The target was an autophagy-related protein from Heterotrichida.

Target sequence: MSKSEIKEFKEKTPIEERKAKAAQMLQDNTDKFPIVLLRSKTCKYSLPAHKFIIDGNMTVGGFICAVRKYLWLKPTEGLYLYLQDTLPMLNVKLSDLYRTYSDPDGFLYMVYTNQEDKGF

Starting minibinder sequence: ETEEELAKNYKKYTNVMELEYDDDDDDDEGELYAFVTDKGTFVLVDKNGNLVTIEKLKKIIKKVKNKAMKEFLKKVLKQKLQ

Co-folded model of the target and the binder:
Amino acid sequence: MSKSEIKEFKEKTPIEERKAKAAQMLQDNTDKFPIVLLRSKTCKYSLPAHKFIIDGNMTVGGFICAVRKYLWLKPTEGLYLYLQDTLPMLNVKLSDLYRTYSDPDGFLYMVYTNQEDKGF
Amino acid sequence: ETEEELAKNYKKYTNVMELEYDDDDDDDEGELYAFVTDKGTFVLVDKNGNLVTIEKLKKIIKKVKNKAMKEFLKKVLKQKLQ
Repeated sequence: MSKSEIKEFKEKTPIEERKAKAAQMLQDNTDKFPIVLLRSKTCKYSLPAHKFIIDGNMTVGGFICAVRKYLWLKPTEGLYLYLQDTLPMLNVKLSDLYRTYSDPDGFLYMVYTNQEDKGF
Repeated sequence: ETEEELAKNYKKYTNVMELEYDDDDDDDEGELYAFVTDKGTFVLVDKNGNLVTIEKLKKIIKKVKNKAMKEFLKKVLKQKLQ
């Protein structure tokens, strides 16, 4: 479940620091949104970092394509992004997800994995 | 479009990843930004928007402790060296 990964991340960094970083990223970038994308405990790939500044008109599918490049994935290697323990529809804009699901600290939290059904 | 031109306009890119790295130095320069073009070419800039050169990238790779970060930066370096 993505709740565990997000809880662990939040425990490492005080909320005031998280709020300040999200505010900085929003201030620096018009029409862009700060995302914290965390590795699922079962995922066999690791990103080098977890903070992204992403254009709000980018779709979930577009963001997946960008993350695949950061991971240097082969075409045969799978990648799934979870939001609120569900897979969002590929056509949905990140701005819409941010508006609805952003955390009180100002980040949109997502979890990535190579398995569609994590934890089993 | 050259790497310098891309770096100058990095705030225009749709997918920017903030790289934070820790080292044992008291030098706190743990902010870099990466973005990737549609062709899959990576560009790295510092917090001031200046292009991270091959020479500086080599130095950063030596300082980085995080394994995933070090491996990513090595792949970017390899891409730049062709």

All structures and binding outcomes here came from computational predictions of the complex, and none was measured.

The first trial changed the binder's N to D at position 15 and F to L at position 72. Predicted affinity fell far below that of the parent sequence, the best design so far. N15, in the first strand, had rested against target A66 and hydrogen-bonded to target Y70, while F72, in the third helix, had lain against target P48 and Y70. The edited binder could not be placed reliably. A charge in a largely nonpolar site and the loss of an aromatic ring were both plausible causes.

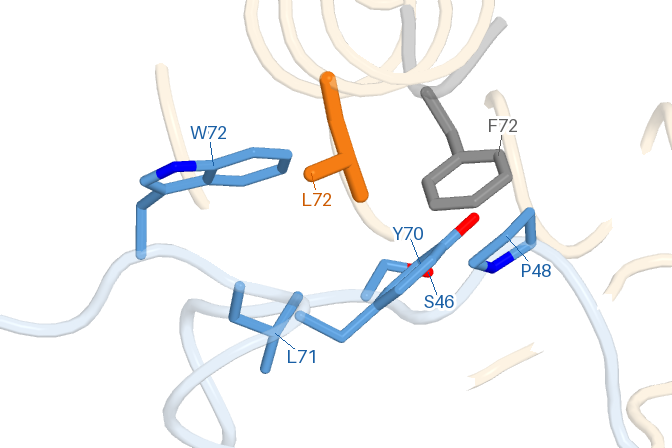
F to L at position 72 near target P48, Y70 and W72, with the old side chain gray, the new one orange and target residues blue. In every panel, a dashed line is a polar contact in that particular model; some don't hold up in repeat predictions, and the text doesn't count them.

For F to W at position 42, the takeaway was that predicted binding deteriorated. This third-strand residue kept its contacts with target Y70 and W72 and also reached K69. Elsewhere, binder N15 gained packing, but binder V36 lost target Y70 and binder A68 lost target S46. The larger ring may have disturbed the fit of its neighbors.

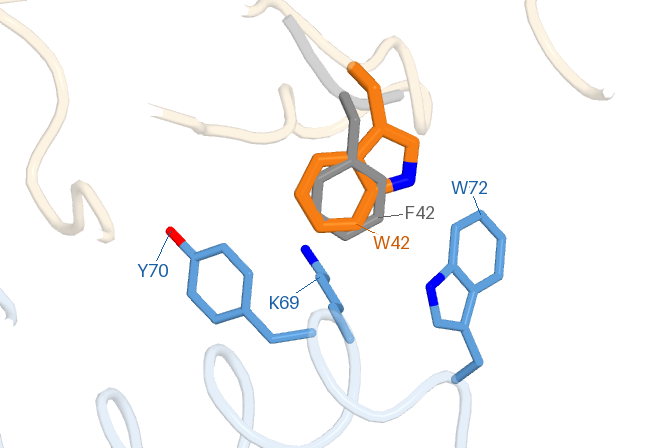
F to W at position 42, beside target K69, Y70 and W72.

When E to D at position 31 was modeled, the complex was essentially unaffected. The shorter side chain lost the second strand's salt bridge to target K21. That bridge seemed dispensable, perhaps because binder E18 also paired with the same lysine.

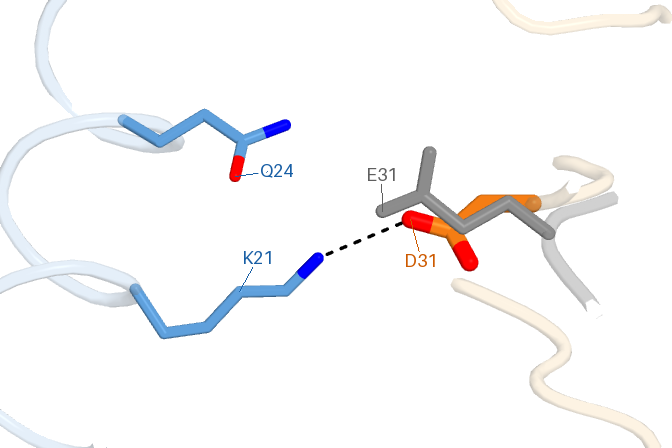
E to D at position 31, with target K21 and Q24.

The next trial combined V to H at position 16 with Y to S at position 33, and predicted affinity stayed close to the parent sequence's. Histidine preserved the first strand's backbone hydrogen bond and packing with target I53. Serine gave up only the tyrosine's glancing contacts with target Q24 and I53. Binder N15 also lost its hold on target A66 and Y70, while binder E18 picked up target M25.

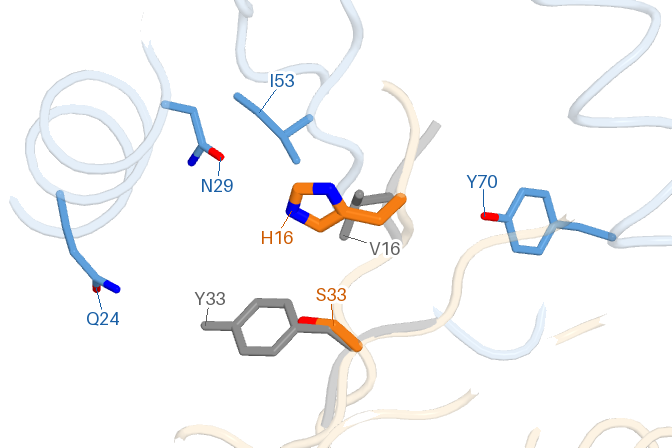
V to H at position 16 and Y to S at position 33, with target Q24, N29, I53 and Y70.

With E to Y at position 20 and K to F at position 75, computed binding weakened. Tyrosine gave up the first strand's salt bridge to target K51 and made no lasting contact in return. In the third helix, phenylalanine lay against target W72 as lysine had, but binder Q79 lost that tryptophan. New packing by binder E18, Y33 and F72 apparently did not compensate, and either edit could have been responsible.

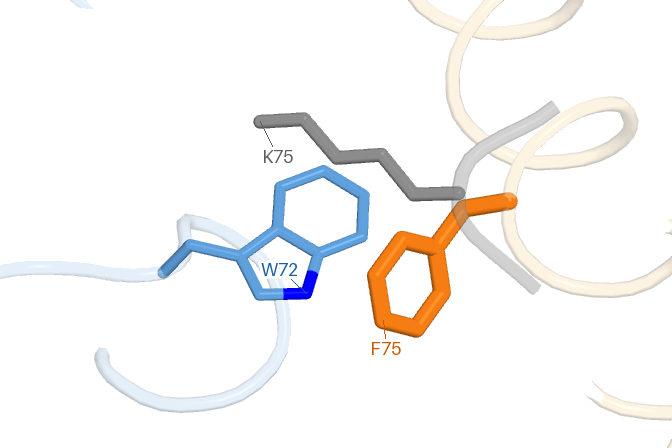
K to F at position 75, beside target W72.

Modeling F to A at position 35 left the complex about as stable as before. Both versions of this second-strand residue only grazed target Y70, so the ring probably contributed little to the interface. A backbone hydrogen bond between binder N15 and that tyrosine disappeared without evident cost.

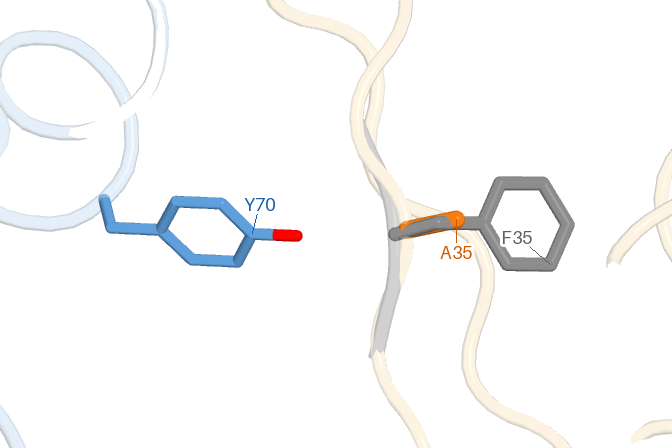
F to A at position 35, near target Y70.

Pairing V to M at position 16 with F to E at position 72 brought a steep decline in predicted affinity. No dependable bound arrangement emerged to replace V16's contacts with target I53 or F72's with target P48 and Y70. Position 16 had accepted histidine, and both severe failures had removed the ring at binder position 72. That made the ring's loss the likelier cause, although neither trial isolated it.

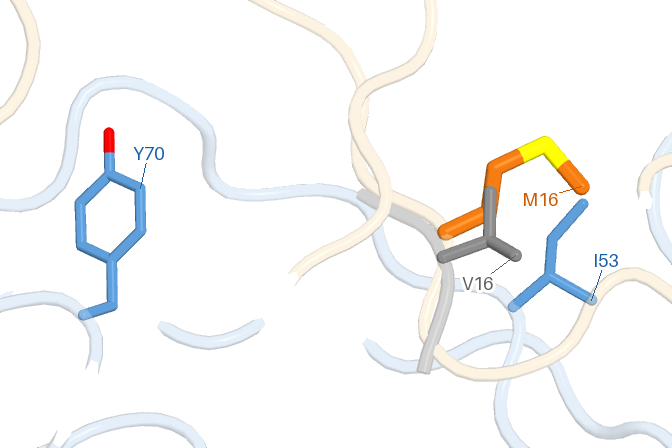
V to M at position 16, with target I53 and Y70.

The verdict on Q to S at position 79 was weaker predicted binding. Glutamine, near the end of the third helix, had rested on target W72, which serine only brushed. Binder N15 also lost a hydrogen bond to target Y70. The longer side chain was probably needed to cover the tryptophan.

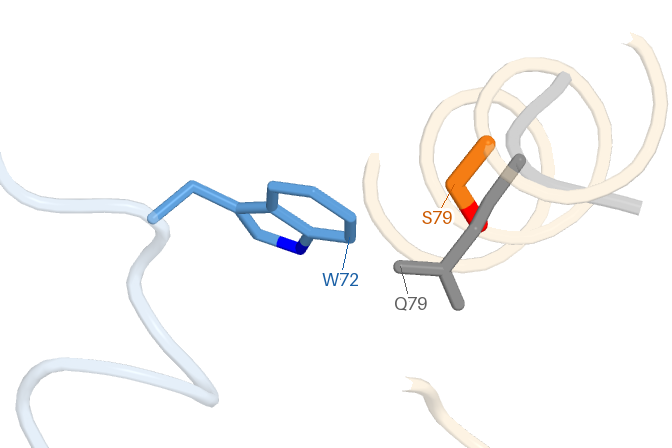
Q to S at position 79, near target W72.

When E to V at position 18 and V to I at position 76 were modeled together, stability hardly moved. V18 lost the salt bridge to target K21 but kept its backbone bond to target K51 and packed against K51 and I53. Binder N15 and E20 gained packing too, which may have offset the missing charge pair. In the third helix, I76 lost what had been only a faint contact with target W72.

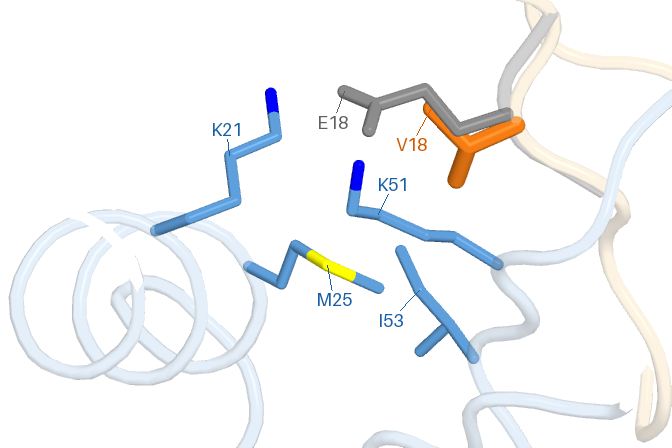
E to V at position 18, among target K21, M25, K51 and I53.

With T to P at position 14, predicted affinity rose above that of the parent sequence. In the loop leading into the first strand, proline kept the backbone hydrogen bond and packing with target D55 and added contact with target M58. Binder Y33 also settled against target I53. The nonpolar ring suited the methionine and may have stiffened the loop in a favorable shape. This design became the parent sequence.

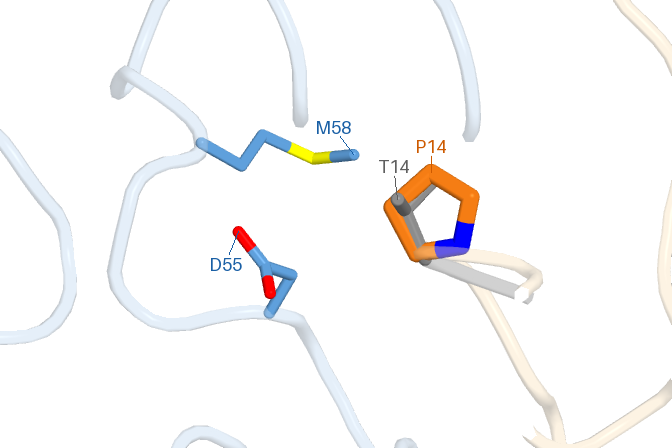
T to P at position 14, beside target D55 and M58.

For Y to Q at position 13 together with N to V at position 15, the upshot was improved predicted binding. Q13, in the loop, retained the backbone hydrogen bond to target K32. V15 traded asparagine's hydrogen bonds for packing among target F52, I54, M58, A66 and Y70. Binder K11 gained a salt bridge to target D28, while binder P14 lost target M58 and binder V16 and Y33 stopped packing on target I53.

Valine favors strands and suits such hydrophobic surroundings, so it was the likelier contributor, but it was never tested alone. Both edits joined P14 in the parent sequence.

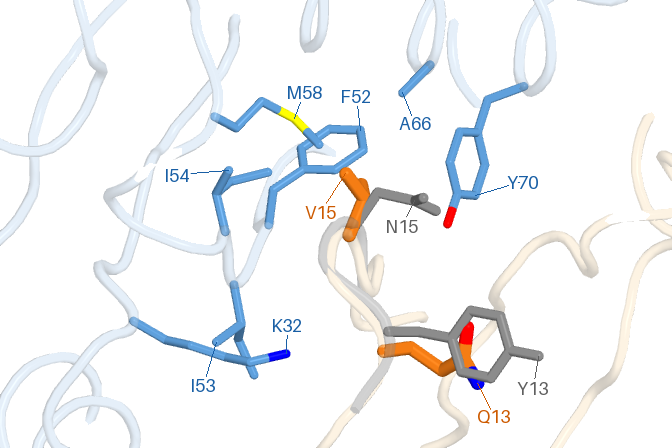
Y to Q at position 13 and N to V at position 15, with target K32, F52, I54, M58, A66 and Y70.

Modeling F to W at position 72 made little difference to the complex. Tryptophan stayed against target P48 and exchanged packing on target Y70 for a hydrogen bond to its backbone. Binder V15 gained a backbone bond to that tyrosine, while binder F42 lost target K69 and binder A68 lost target S46. Either large aromatic seemed to serve here.

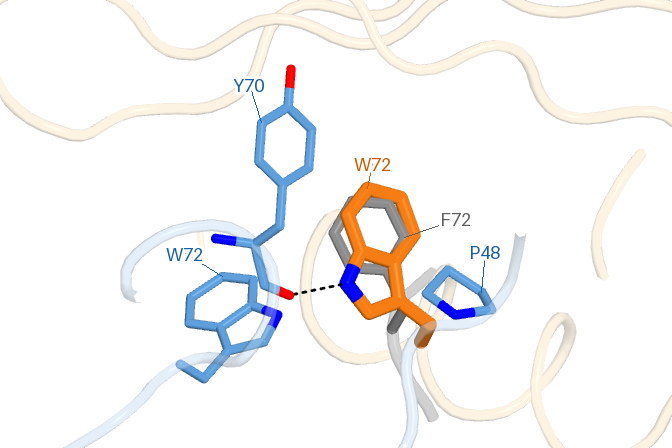
F to W at binder position 72, with target P48, Y70 and W72.

After V to I at position 16, predicted affinity remained level with the parent sequence's. The backbone bond to target I53 persisted, as might be expected from a similar branched residue. Binder K11, in the first helix, lost its links to target D28 and K32, suggesting that they were not essential.

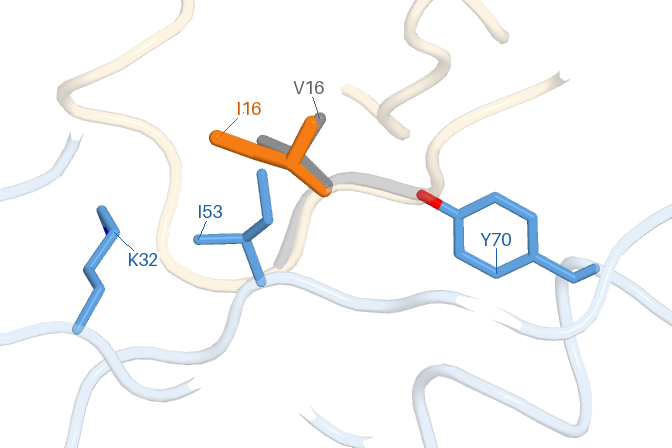
V to I at position 16, with target K32, I53 and Y70.

For A to I at position 68, computed binding held steady. The larger side chain on the third helix kept target S46 and reached P48, while binder F42 lost target K69. Binder M17, L19, M69 and F72 already touched that proline, so further coverage may have had little to offer.

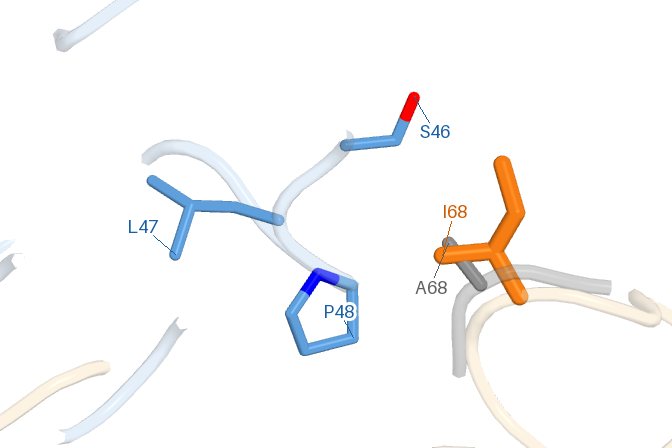
A to I at position 68, along target S46, L47 and P48.

When M to V at position 69 was modeled, the complex was neither clearly stabilized nor destabilized. Valine still reached target P48 from the third helix, and binder L19 gained target A49. Binder A68 lost target S46, and binder E20 lost its salt bridge to target K51. That bridge alone was therefore a doubtful explanation for the earlier decline involving position 20.

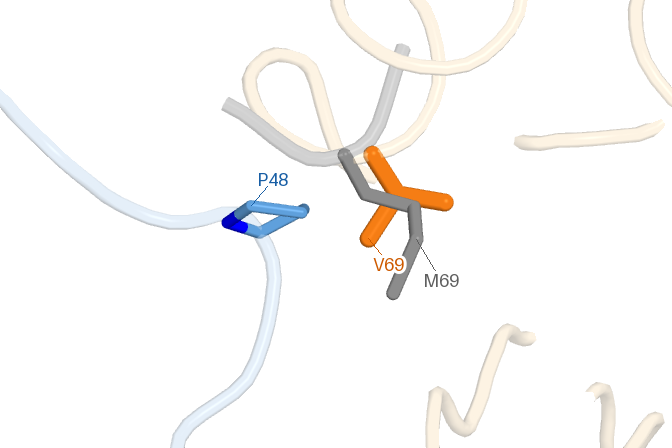
M to V at position 69, beside target P48.

Combining V to I at position 16 with F to W at position 72 produced no real shift in predicted affinity. As in their separate trials, I16 kept its backbone bond to target I53, and binder W72 contacted target P48 and the backbone of Y70. Binder P14 regained target M58, while binder K11 and A68 lost their contacts.

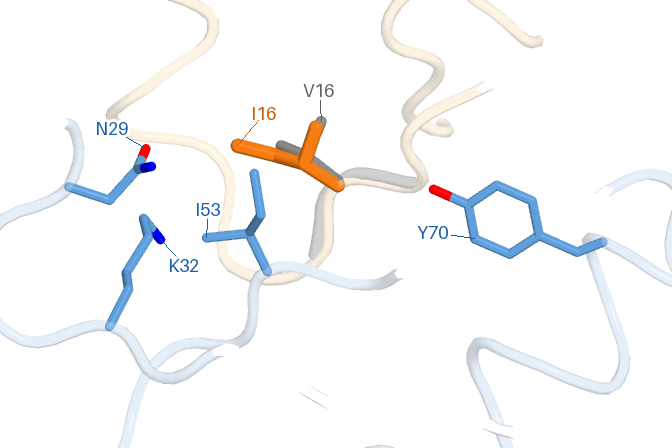
V to I at position 16, with target N29, K32, I53 and Y70.

The result for K to E at position 78 was much the same predicted binding. Neither side chain at this third-helix position made lasting contact with the target, which probably explained why reversing the charge mattered so little.

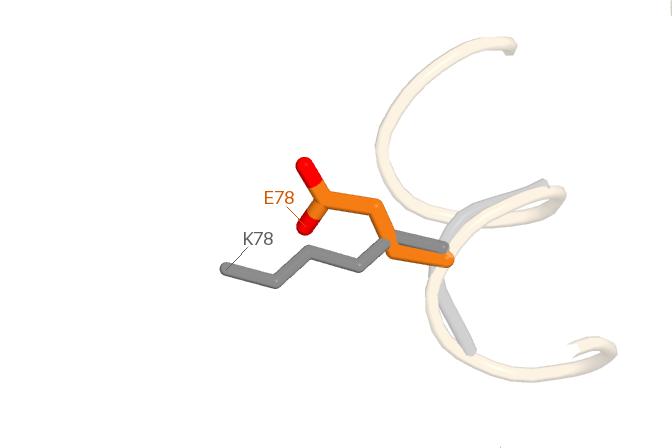
K to E at position 78, with no target residue close enough to draw.

With T to R at position 41, the modeled complex was about equally stable. This third-strand position stayed off the interface in both forms. Binder K11 lost its salt bridge to target D28, again without apparent cost.

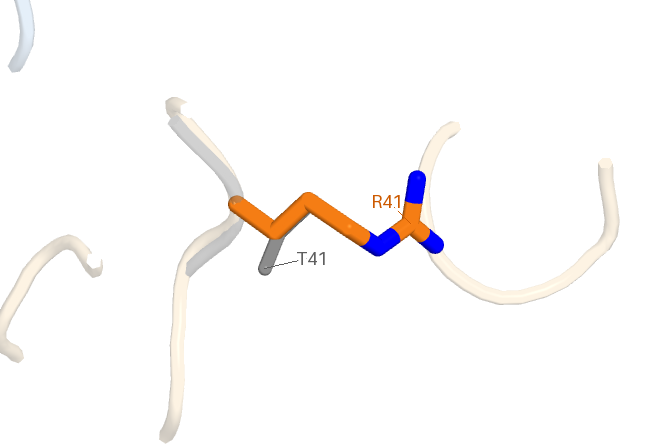
T to R at position 41, with no target residue near enough to show.

The best design overall carried Y to Q at position 13, T to P at position 14 and N to V at position 15. It had a confidently modeled interface and was predicted to bind better than the starting design.

Final sequence: ETEEELAKNYKKQPVVMELEYDDDDDDDEGELYAFVTDKGTFVLVDKNGNLVTIEKLKKIIKKVKNKAMKEFLKKVLKQKLQ

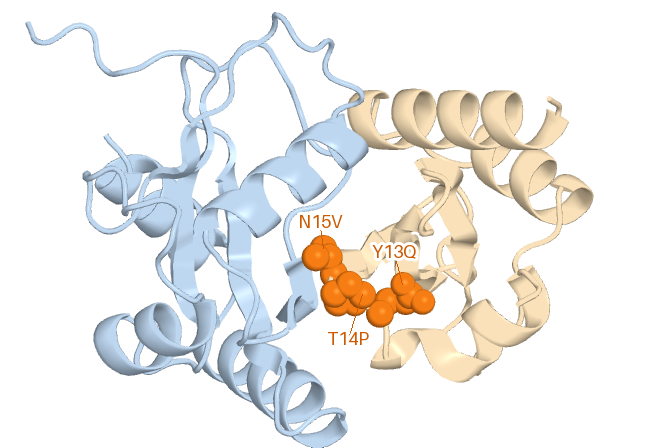
The final complex, with the target pale blue, the binder pale orange and side chains that differ from the start as orange spheres.

The predictions favored a binder whose positions 14, 16 and 18 paired through their backbones with target D55, I53 and K51, with some freedom in the side chains at 16 and 18. They preferred proline at binder position 14 and, alongside glutamine at 13, valine at 15, nestled among target F52, I54, M58, A66 and Y70. Binder M17, never varied, supplied neighboring hydrophobic contact with target P48, A49, F52 and Y70.

Around target P48, Y70 and W72, the models favored a large aromatic at binder position 72, phenylalanine over tryptophan at 42, and the reach of glutamine over serine at 79. Individual salt bridges looked expendable, and extra bulk at binder position 68 brought no gain. The combinations most clearly to avoid were leucine at 72 with aspartate at 15, and glutamate at 72 with methionine at 16. Tyrosine at 20 with phenylalanine at 75 was also disfavored.